The target was a DUF7662 domain-containing protein from Bacillus.

Target sequence: MNNINTENQYFSLQNFLGNWTEYSILLSFRQIEIIIGEALPEAAYKYQVWWVNSEISGSHASWWLDVGYEVTEVELGEFVNFRKI

Starting nanobody, numbered sequentially along the chain: QVQLQESGGGLVQAGGSLRLSCAASGITFSKYPVAWYRQTPGKQRERIAIILLFGATFYVDSVKGRFTISRDDAKNTMYLQMNSLIPEDTAVYYCNLRKNTRDSDTNFWGRGTQVTVSS

Here is the predicted structure of the unmutated complex.
């Protein structure tokens, strides 16, 4: 349980996706923020690259990649499609 | 077996209003993202409004404040309320539903309904 404050917010997203029973879900930015309990960073709203499926260690992409999802579509400030690999 | 059917299109004067409907059979609207698209001759189909699984709605800038997407889950019907119409809104309007499957997300389309806005 290292880095509890950061991991709690993205752990909630991991739990949501890990329990999702369909093959993909389109989530609005607001719904993602409700799930994680706080605002997404400004970079997530401004830059497509924030959502890239990077395997770099410690990147925020690990929150969906680690539970077997990838981001396949982003409309910045609107919604994100998460799909099982 | 999934069928989407638009209705409510027609000819209307600039400044007028129309309400489009899309009735679905063989699938439940409230479980999937549903959207309205429009297309003018020679151009690609454009998504103008979408409503997501948990109820969030999004619009392209050209229709914000004038168009409202909604759905009636009891009737399995989606609507587009179109106010303050201008000639540039003239297009064929399509109902869309996006269903996820094991292999990919699949789009279902209606046949379209013509909207013509005269000056």
């Amino acid at each position: 349980m290292n880095n509890i404050n950061t991991e709690n917010q993205y752990f909630s997203l991991q739990n949501f996706l890990g329990n999702w029973t369909e093959y993909s879900i389109l989530l609005s930015f607001r719904q993602i923020e409700i799930i994680i309990g706080e605002a997404l960073p400004e970079a997530a709203y401004k830059y497509q690259v924030w959502w890239v499926n990077s395997e770099i260690s410690g990147s925020h992409a690990s929150w969906w990649l680690d539970v077997g999802y990838e981001v396949t579509e982003v409309e910045l400030g609107e919604f994100v499609n998460f799909r099982k690999i | 077996q999934v069928q989407l059917q638009e209705s409510g299109g027609g000819l209307v004067q600039a400044g007028g209003s129309l309400r489009l409907s899309c009735a679905a059979s063989g699938i439940t609207f409230s479980k999937y993202p549903v959207a309205w698209y429009r297309q003018t001759p020679g151009k690609q189909r454009e998504r103008i409004a979408i409503i997501l699984l948990f109820g969030a709605t999004f619009y392209v800038d050209s229709v914000k404040g004038r168009f409202t997407i909604s759905r009636d889950d009891a009737k399995n019907t989606m609507y587009l309320q179109m106010n303050s119409l201008i000639p540039e809104d003239t297009a064929v309007y399509y109902c869309n539903l996006r269903k996820n499957t094991r292999d990919s997300d699949t789009n279902f389309w209606g046949r379209g309904t013509q909207v013509t806005v005269s000056s």

All structures and effects described here came from computational prediction, and none was confirmed by experiment.

## Mutant R98K

Arg98, in the binder's CDR3, formed a salt bridge with Glu73 on a target strand. Assessed against the target, R98K gave a predicted loss in affinity and was set aside. The mutant could not be placed reliably. Lysine kept the positive charge, so the longer reach or broad guanidinium group of arginine probably mattered too.

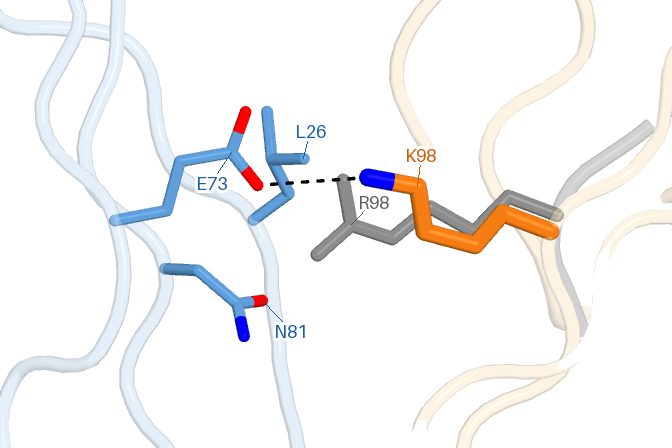
R98K beside target Leu26, Glu73 and Asn81, with the old side chain in gray, the new one in orange and target residues in blue. In every panel, a dashed line is a polar contact in that particular model; a bond that most other predictions lack is treated as absent in the text.

## Mutant F54H/N100I

Phe54, in CDR2, rested against target Phe16, Ile25, Leu27 and Gln31, while Asn100, in CDR3, touched target Ser24 and hydrogen-bonded to its backbone. When F54H and N100I were introduced together, predicted binding declined sharply, and the pair was dropped. No dependable pose emerged. A hydrophobic contact and a hydrogen bond may both have suffered, but this mutant could not separate them.

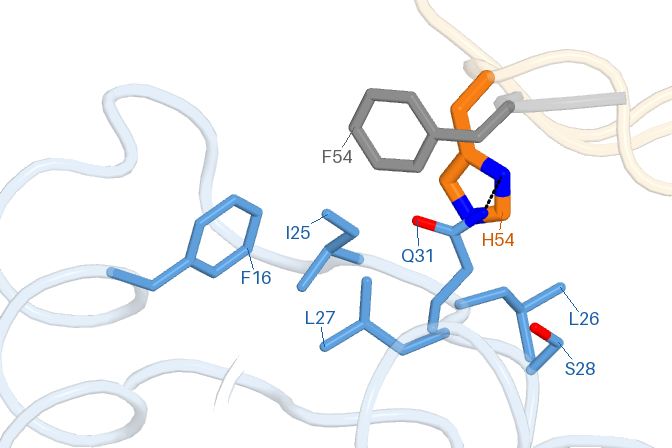
F54H with target Phe16, Ile25, Leu27 and Gln31.

## Mutant D103N

Asp103, in CDR3, only grazed target Arg83. With D103N, computed affinity roughly matched that of the running best, which was retained. Asparagine made the same marginal contact, suggesting that the negative charge contributed little.

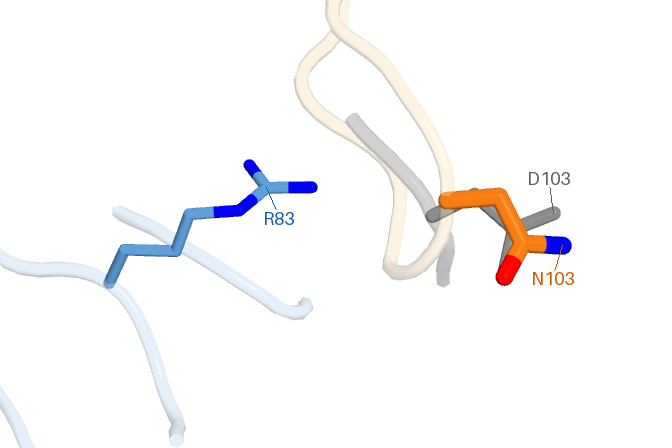
D103N near target Arg83.

## Mutant R98Y

R98Y put an aromatic ring in place of the arginine paired with target Glu73. It rendered the binder far less sticky in the prediction and was discarded. The binding mode became uncertain, plausibly because a rigid, neutral tyrosine could not reproduce the salt bridge.

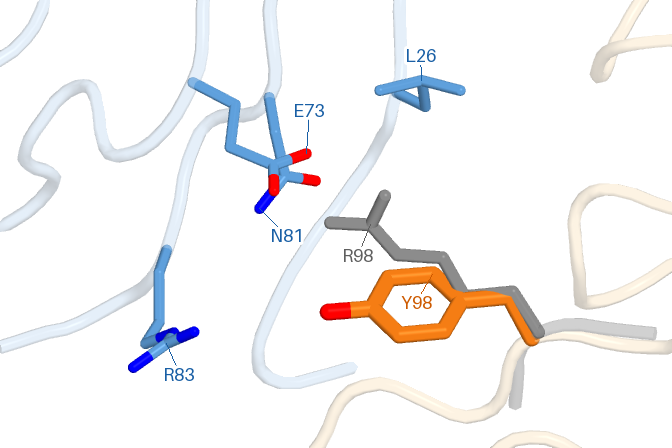
R98Y with target Leu26, Glu73, Asn81 and Arg83.

## Mutant F54H

F54H alone altered the ring lying against target Phe16, Ile25, Leu27 and Gln31. Modelled binding deteriorated versus the running best, so phenylalanine stayed. Histidine still touched Leu27 and Gln31 and hydrogen-bonded to the latter, but lost Phe16 and Ile25. Elsewhere, binder Leu52 lost contact with target Phe79, and framework Arg47 gained a salt bridge to target Glu78. The new polar contacts apparently did not repay the lost hydrophobic packing. The steeper decline of F54H/N100I suggested that isoleucine had added a cost of its own.

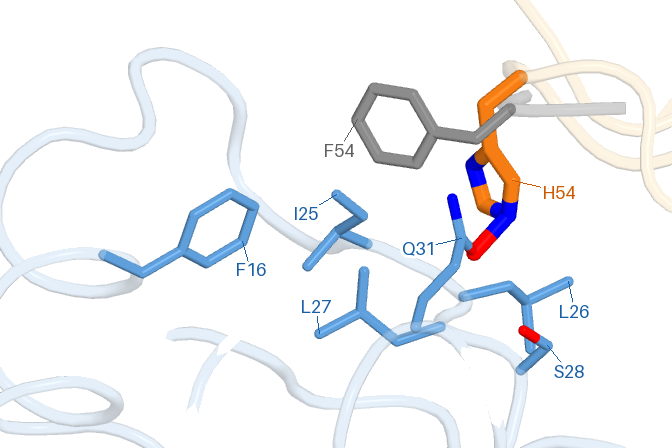
F54H among target Phe16, Ile25, Leu27 and Gln31.

## Mutant A56S/R98N

Ala56, in CDR2, brushed target Ser28, and Arg98 bridged to target Glu73. The A56S/R98N mutant showed a predicted loss in affinity and was not kept. Ser56 remained peripheral, while Asn98 found no stable partner. Contacts shifted along CDR3: Asn100 lost its hydrogen bond to the backbone of target Ser24, and Thr101 and Arg102 lost their backbone bonds to target Arg83. Instead, binder Lys99, Asn100 and Arg102 engaged target Ser24, Asn81 and Glu70, respectively. The missing salt bridge was the likelier cause, although neither mutation was tested alone.

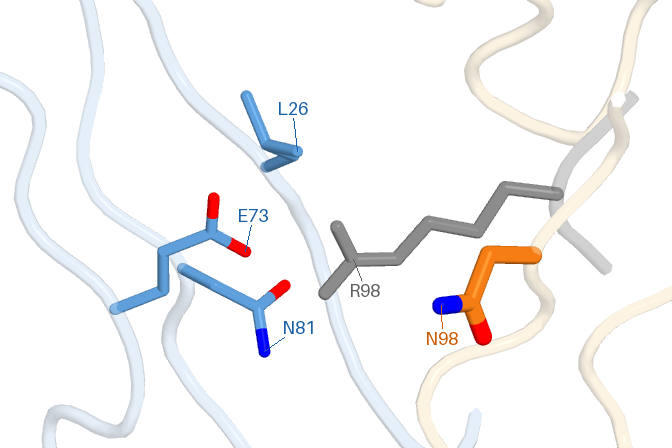
R98N with target Leu26, Glu73 and Asn81.

## Mutant N100S

Binder Asn100 lay against target Ser24 and hydrogen-bonded to its backbone. When N100S was introduced, predicted binding improved, and the mutant became the running best. Serine contacted both Tyr23 and Ser24 of the target and bonded to the backbone of each. The smaller side chain probably let CDR3 settle closer to the point where this target loop enters a strand.

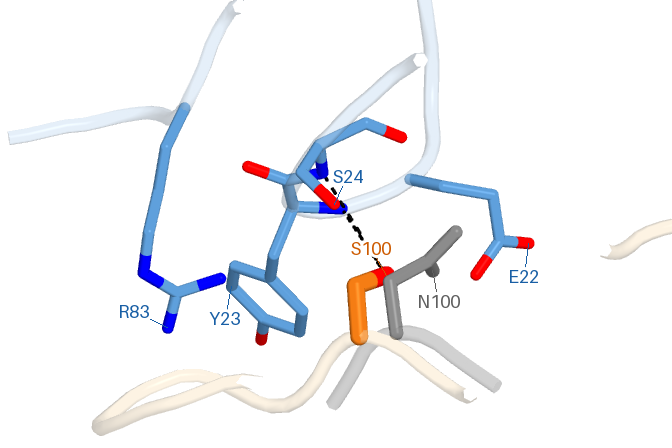
N100S beside target Glu22, Tyr23, Ser24 and Arg83.

## Mutant L53Q

Leu53, in CDR2, sat against target Trp20 and Ile25. With L53Q, computed affinity decreased relative to the running best, and the mutation was dropped. Glutamine only skimmed target Ser24, Ile25 and Leu26. Binder Phe54 picked up contacts with Trp20 and Ile25, while binder Asp105 lost a hydrogen bond to target Asn81. A polar amide seemed poorly suited to this hydrophobic patch.

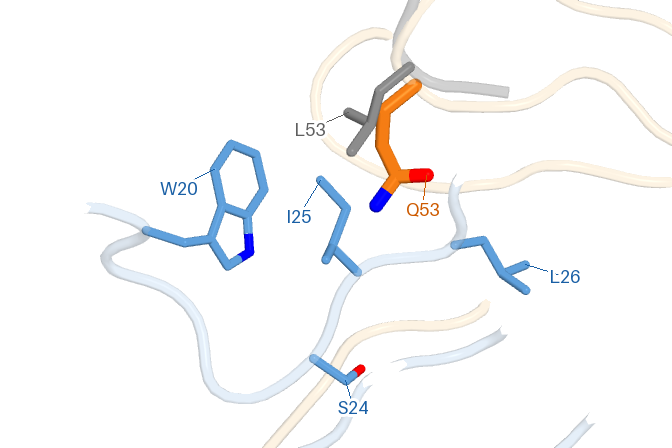
L53Q with target Trp20, Ser24, Ile25 and Leu26.

## Mutant D103T

In the running best, Asp103 made a backbone hydrogen bond to target Arg83. D103T left the binder about as sticky in the prediction and was not adopted. Threonine preserved the bond, as might be expected of a main-chain interaction.

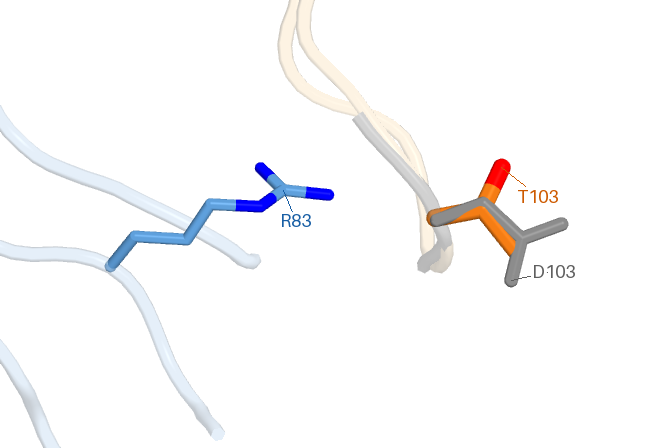
D103T beside target Arg83.

## Mutant F54Y

F54Y added a hydroxyl to the ring that now contacted target Phe16, Leu27 and Gln31. Modelled binding deteriorated greatly, and the running best stood. No reliable complex was obtained. Together with the histidine result, this suggested a site intolerant of polar groups, where the extra bulk may also have been unwelcome.

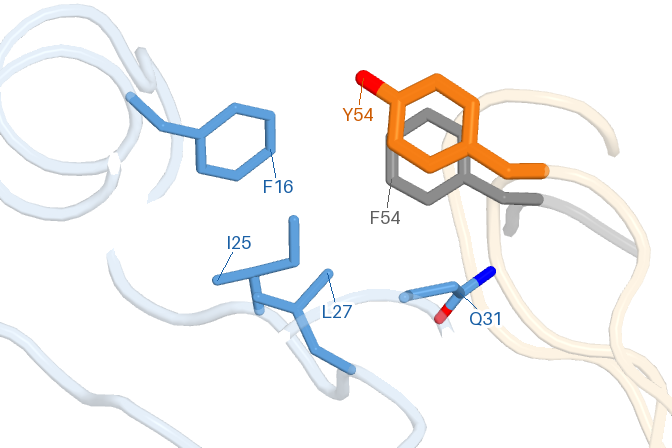
F54Y with target Phe16, Ile25, Leu27 and Gln31.

## Mutant R98S

R98S shortened the binder side chain that reached target Glu73. The mutant showed a large predicted loss in affinity and was discarded. Its placement was uncertain, and a short, neutral serine could hardly have replaced the salt bridge. With lysine, tyrosine and asparagine, this pointed to a need for both the charge and the shape of arginine.

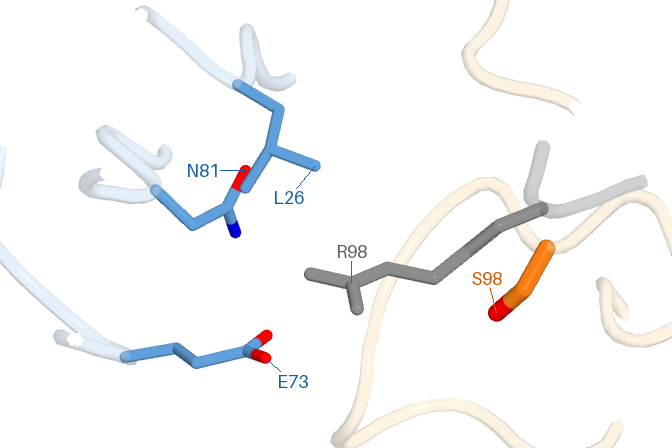
R98S laid onto the earlier design's pose, with target Leu26, Glu73 and Asn81.

## Mutant L53I/D103E

Binder Leu53 contacted target Trp20 and Ile25, and Asp103 bonded through its backbone to target Arg83. When L53I and D103E were introduced together, predicted binding improved, and both were carried forward. Isoleucine kept the same hydrophobic partners, whereas glutamate lost the backbone bond and only grazed Arg83. These contacts did not explain the gain. A snugger fit of isoleucine was conceivable, but neither mutation was isolated.

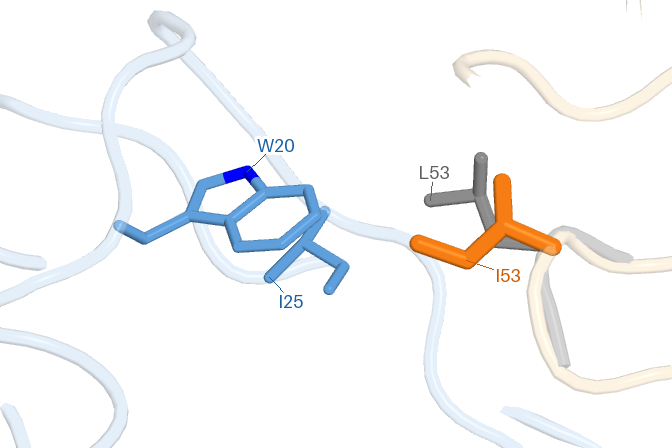
L53I against target Trp20 and Ile25.

## Mutant L52Y

Leu52, in CDR2, nestled against target Leu26, Ser28 and Phe79. With L52Y, computed affinity fell far below that of the running best, so leucine stayed. The mutant had no well-defined pose. Tyrosine was probably too large for a position held close against the target's strands.

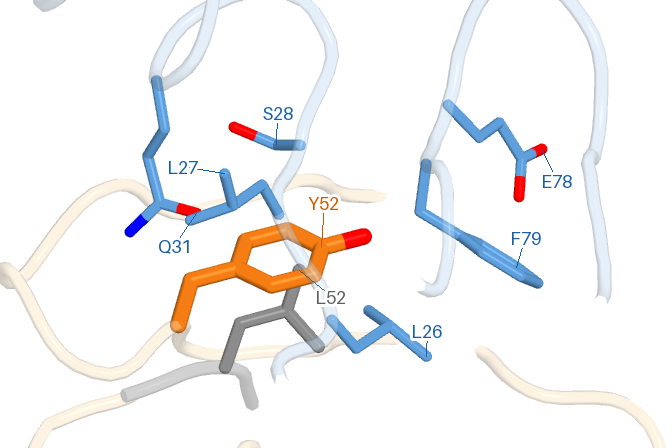
L52Y with target Leu26, Ser28, Phe79 and their neighbours.

## Mutant R102Y

Arg102, in CDR3, lay against target Tyr23, hydrogen-bonded to it, and made a backbone bond to target Arg83. R102Y rendered the binder neither more nor less sticky in the prediction and was not retained. Tyrosine lost the bond to Tyr23 but kept the packing and the backbone bond, suggesting that these mattered more than the charge.

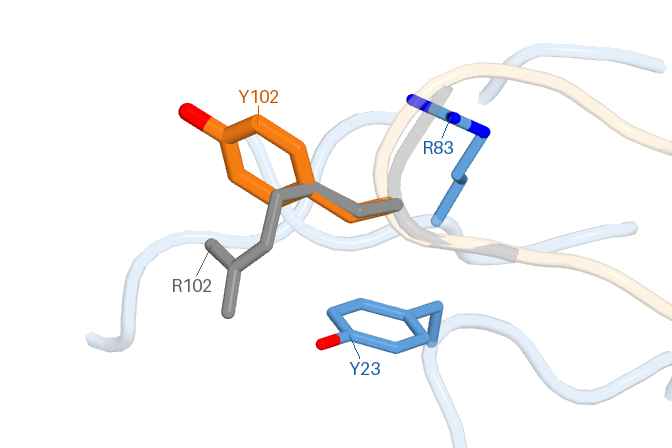
R102Y beside target Tyr23 and Arg83.

## Mutant S100A

Binder Ser100 touched target Tyr23 and Ser24 and hydrogen-bonded to their backbones. With S100A, modelled binding held steady, and the running best kept serine. Alanine retained the packing without either hydrogen bond. The earlier advantage of serine over asparagine therefore probably owed more to its small size than to its hydroxyl.

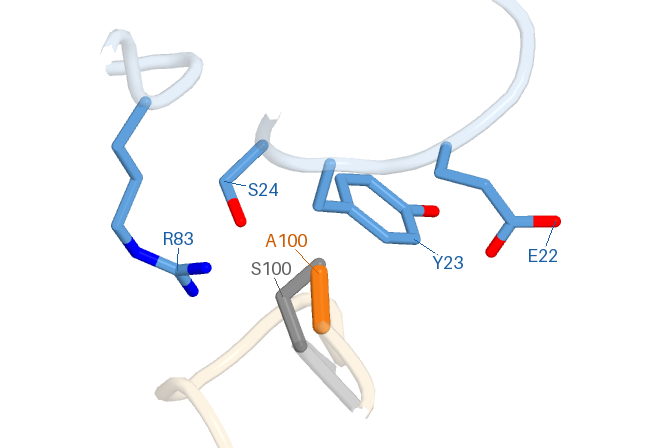
S100A with target Glu22, Tyr23, Ser24 and Arg83.

## Mutant A56T/D105R

Binder Ala56 made slight contact with target Ser28, and Asp105, in CDR3, formed a salt bridge with target Arg83. The A56T/D105R mutant gave a large predicted loss in affinity and was set aside. No trustworthy pose was found. Reversing the charge opposite Arg83 would be expected to turn attraction into repulsion, although a contribution from threonine could not be excluded.

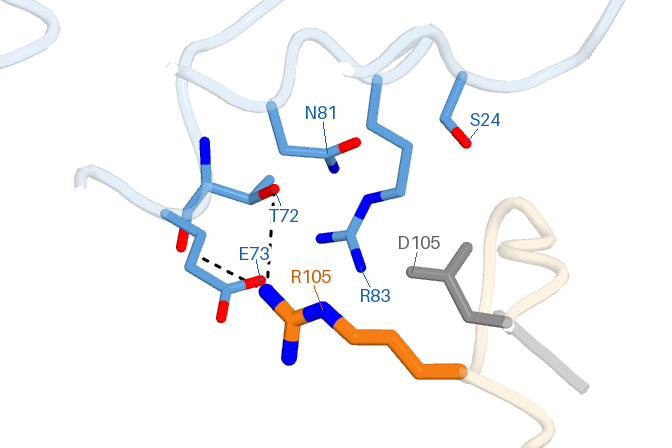
D105R with target Ser24, Glu73, Asn81 and Arg83.

## Mutant L52I/F58Y

In CDR2, Leu52 contacted target Leu26, Ser28 and Phe79, while Phe58 rested on target Ser28, Glu78 and Phe79. When L52I and F58Y were introduced, predicted binding declined steeply, and neither was kept. The complex could not be modelled with confidence. Altered branching or the added hydroxyl may have disturbed the shared packing around Phe79, but their effects were not separable.

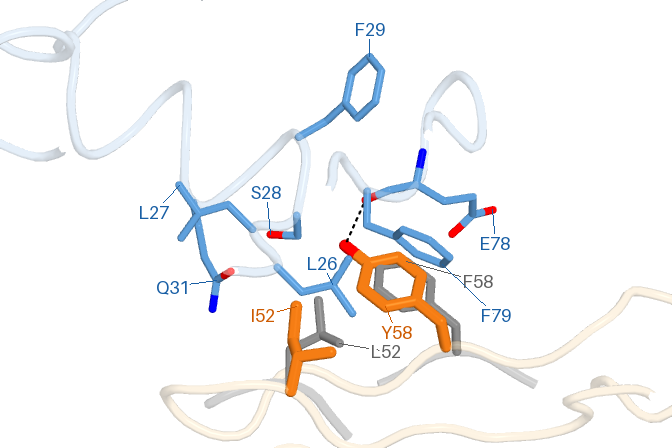
L52I and F58Y with target Leu26, Ser28, Glu78 and Phe79.

## Mutant A56D

A56D placed a carboxylate where the binder's alanine had scarcely reached target Ser28. Computed affinity increased relative to the running best, and the mutation was carried forward. Aspartate hydrogen-bonded to Ser28, formed a salt bridge with Arg30 on a target helix, and packed against both. The gain likely came from giving an underused position a charge complementary to its surroundings.

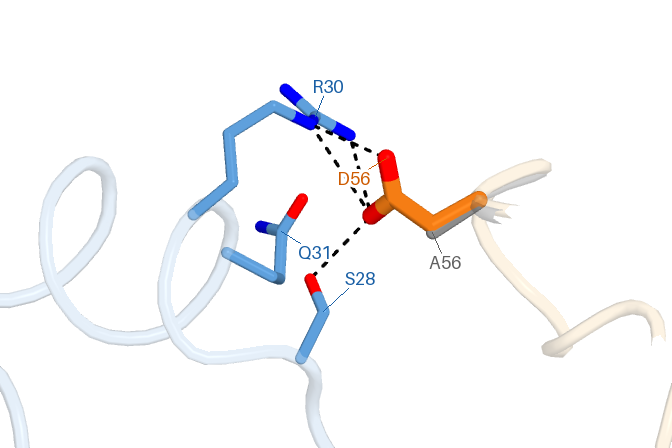
A56D with target Ser28, Arg30 and Gln31.

## What the target favored

The best design overall combined L53I, A56D, N100S and D103E. It had a confidently modelled interface and was predicted to bind far better than the starting nanobody.

Final sequence: QVQLQESGGGLVQAGGSLRLSCAASGITFSKYPVAWYRQTPGKQRERIAIILIFGDTFYVDSVKGRFTISRDDAKNTMYLQMNSLIPEDTAVYYCNLRKSTRESDTNFWGRGTQVTVSS

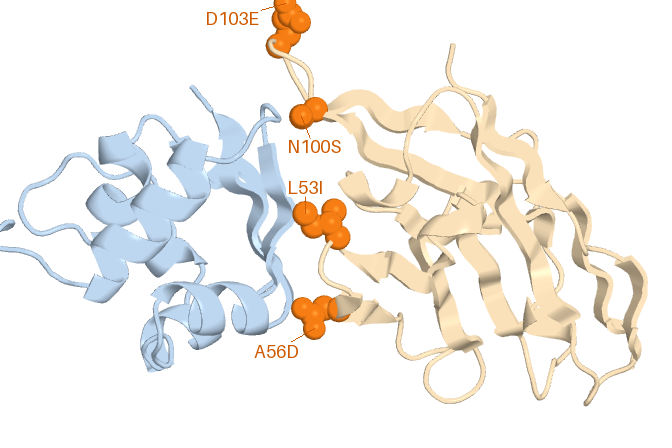
The final complex, with the target in pale blue, the binder in pale orange and the side chains that differ from the start as orange spheres.

The predictions favored a closely fitted, nonpolar CDR2 surface: Leu52 and Phe58 around target Phe79, an aliphatic residue at 53 against target Trp20 and Ile25, and Phe54 against target Phe16 and Leu27. Around this surface they favored complementary charges, with binder Asp56 facing target Arg30, Arg98 facing target Glu73, and Asp105 facing target Arg83, although the last pair was tested only in a double mutant. Binder position 100 was best kept small, as serine or alanine, beside target Tyr23 and Ser24.

Positions 102 and 103 tolerated the substitutions tried, with binder residues 101 and 102 holding target Arg83 through their backbones. In CDR1, Lys31 and Tyr32 met target Glu22 and Pro33 met target Leu26, but these were never varied. The predictions argued against replacing Arg98, even with lysine, against polar groups at 53 or 54, against a bulky ring at 52, and, more tentatively, against a positive charge at 105.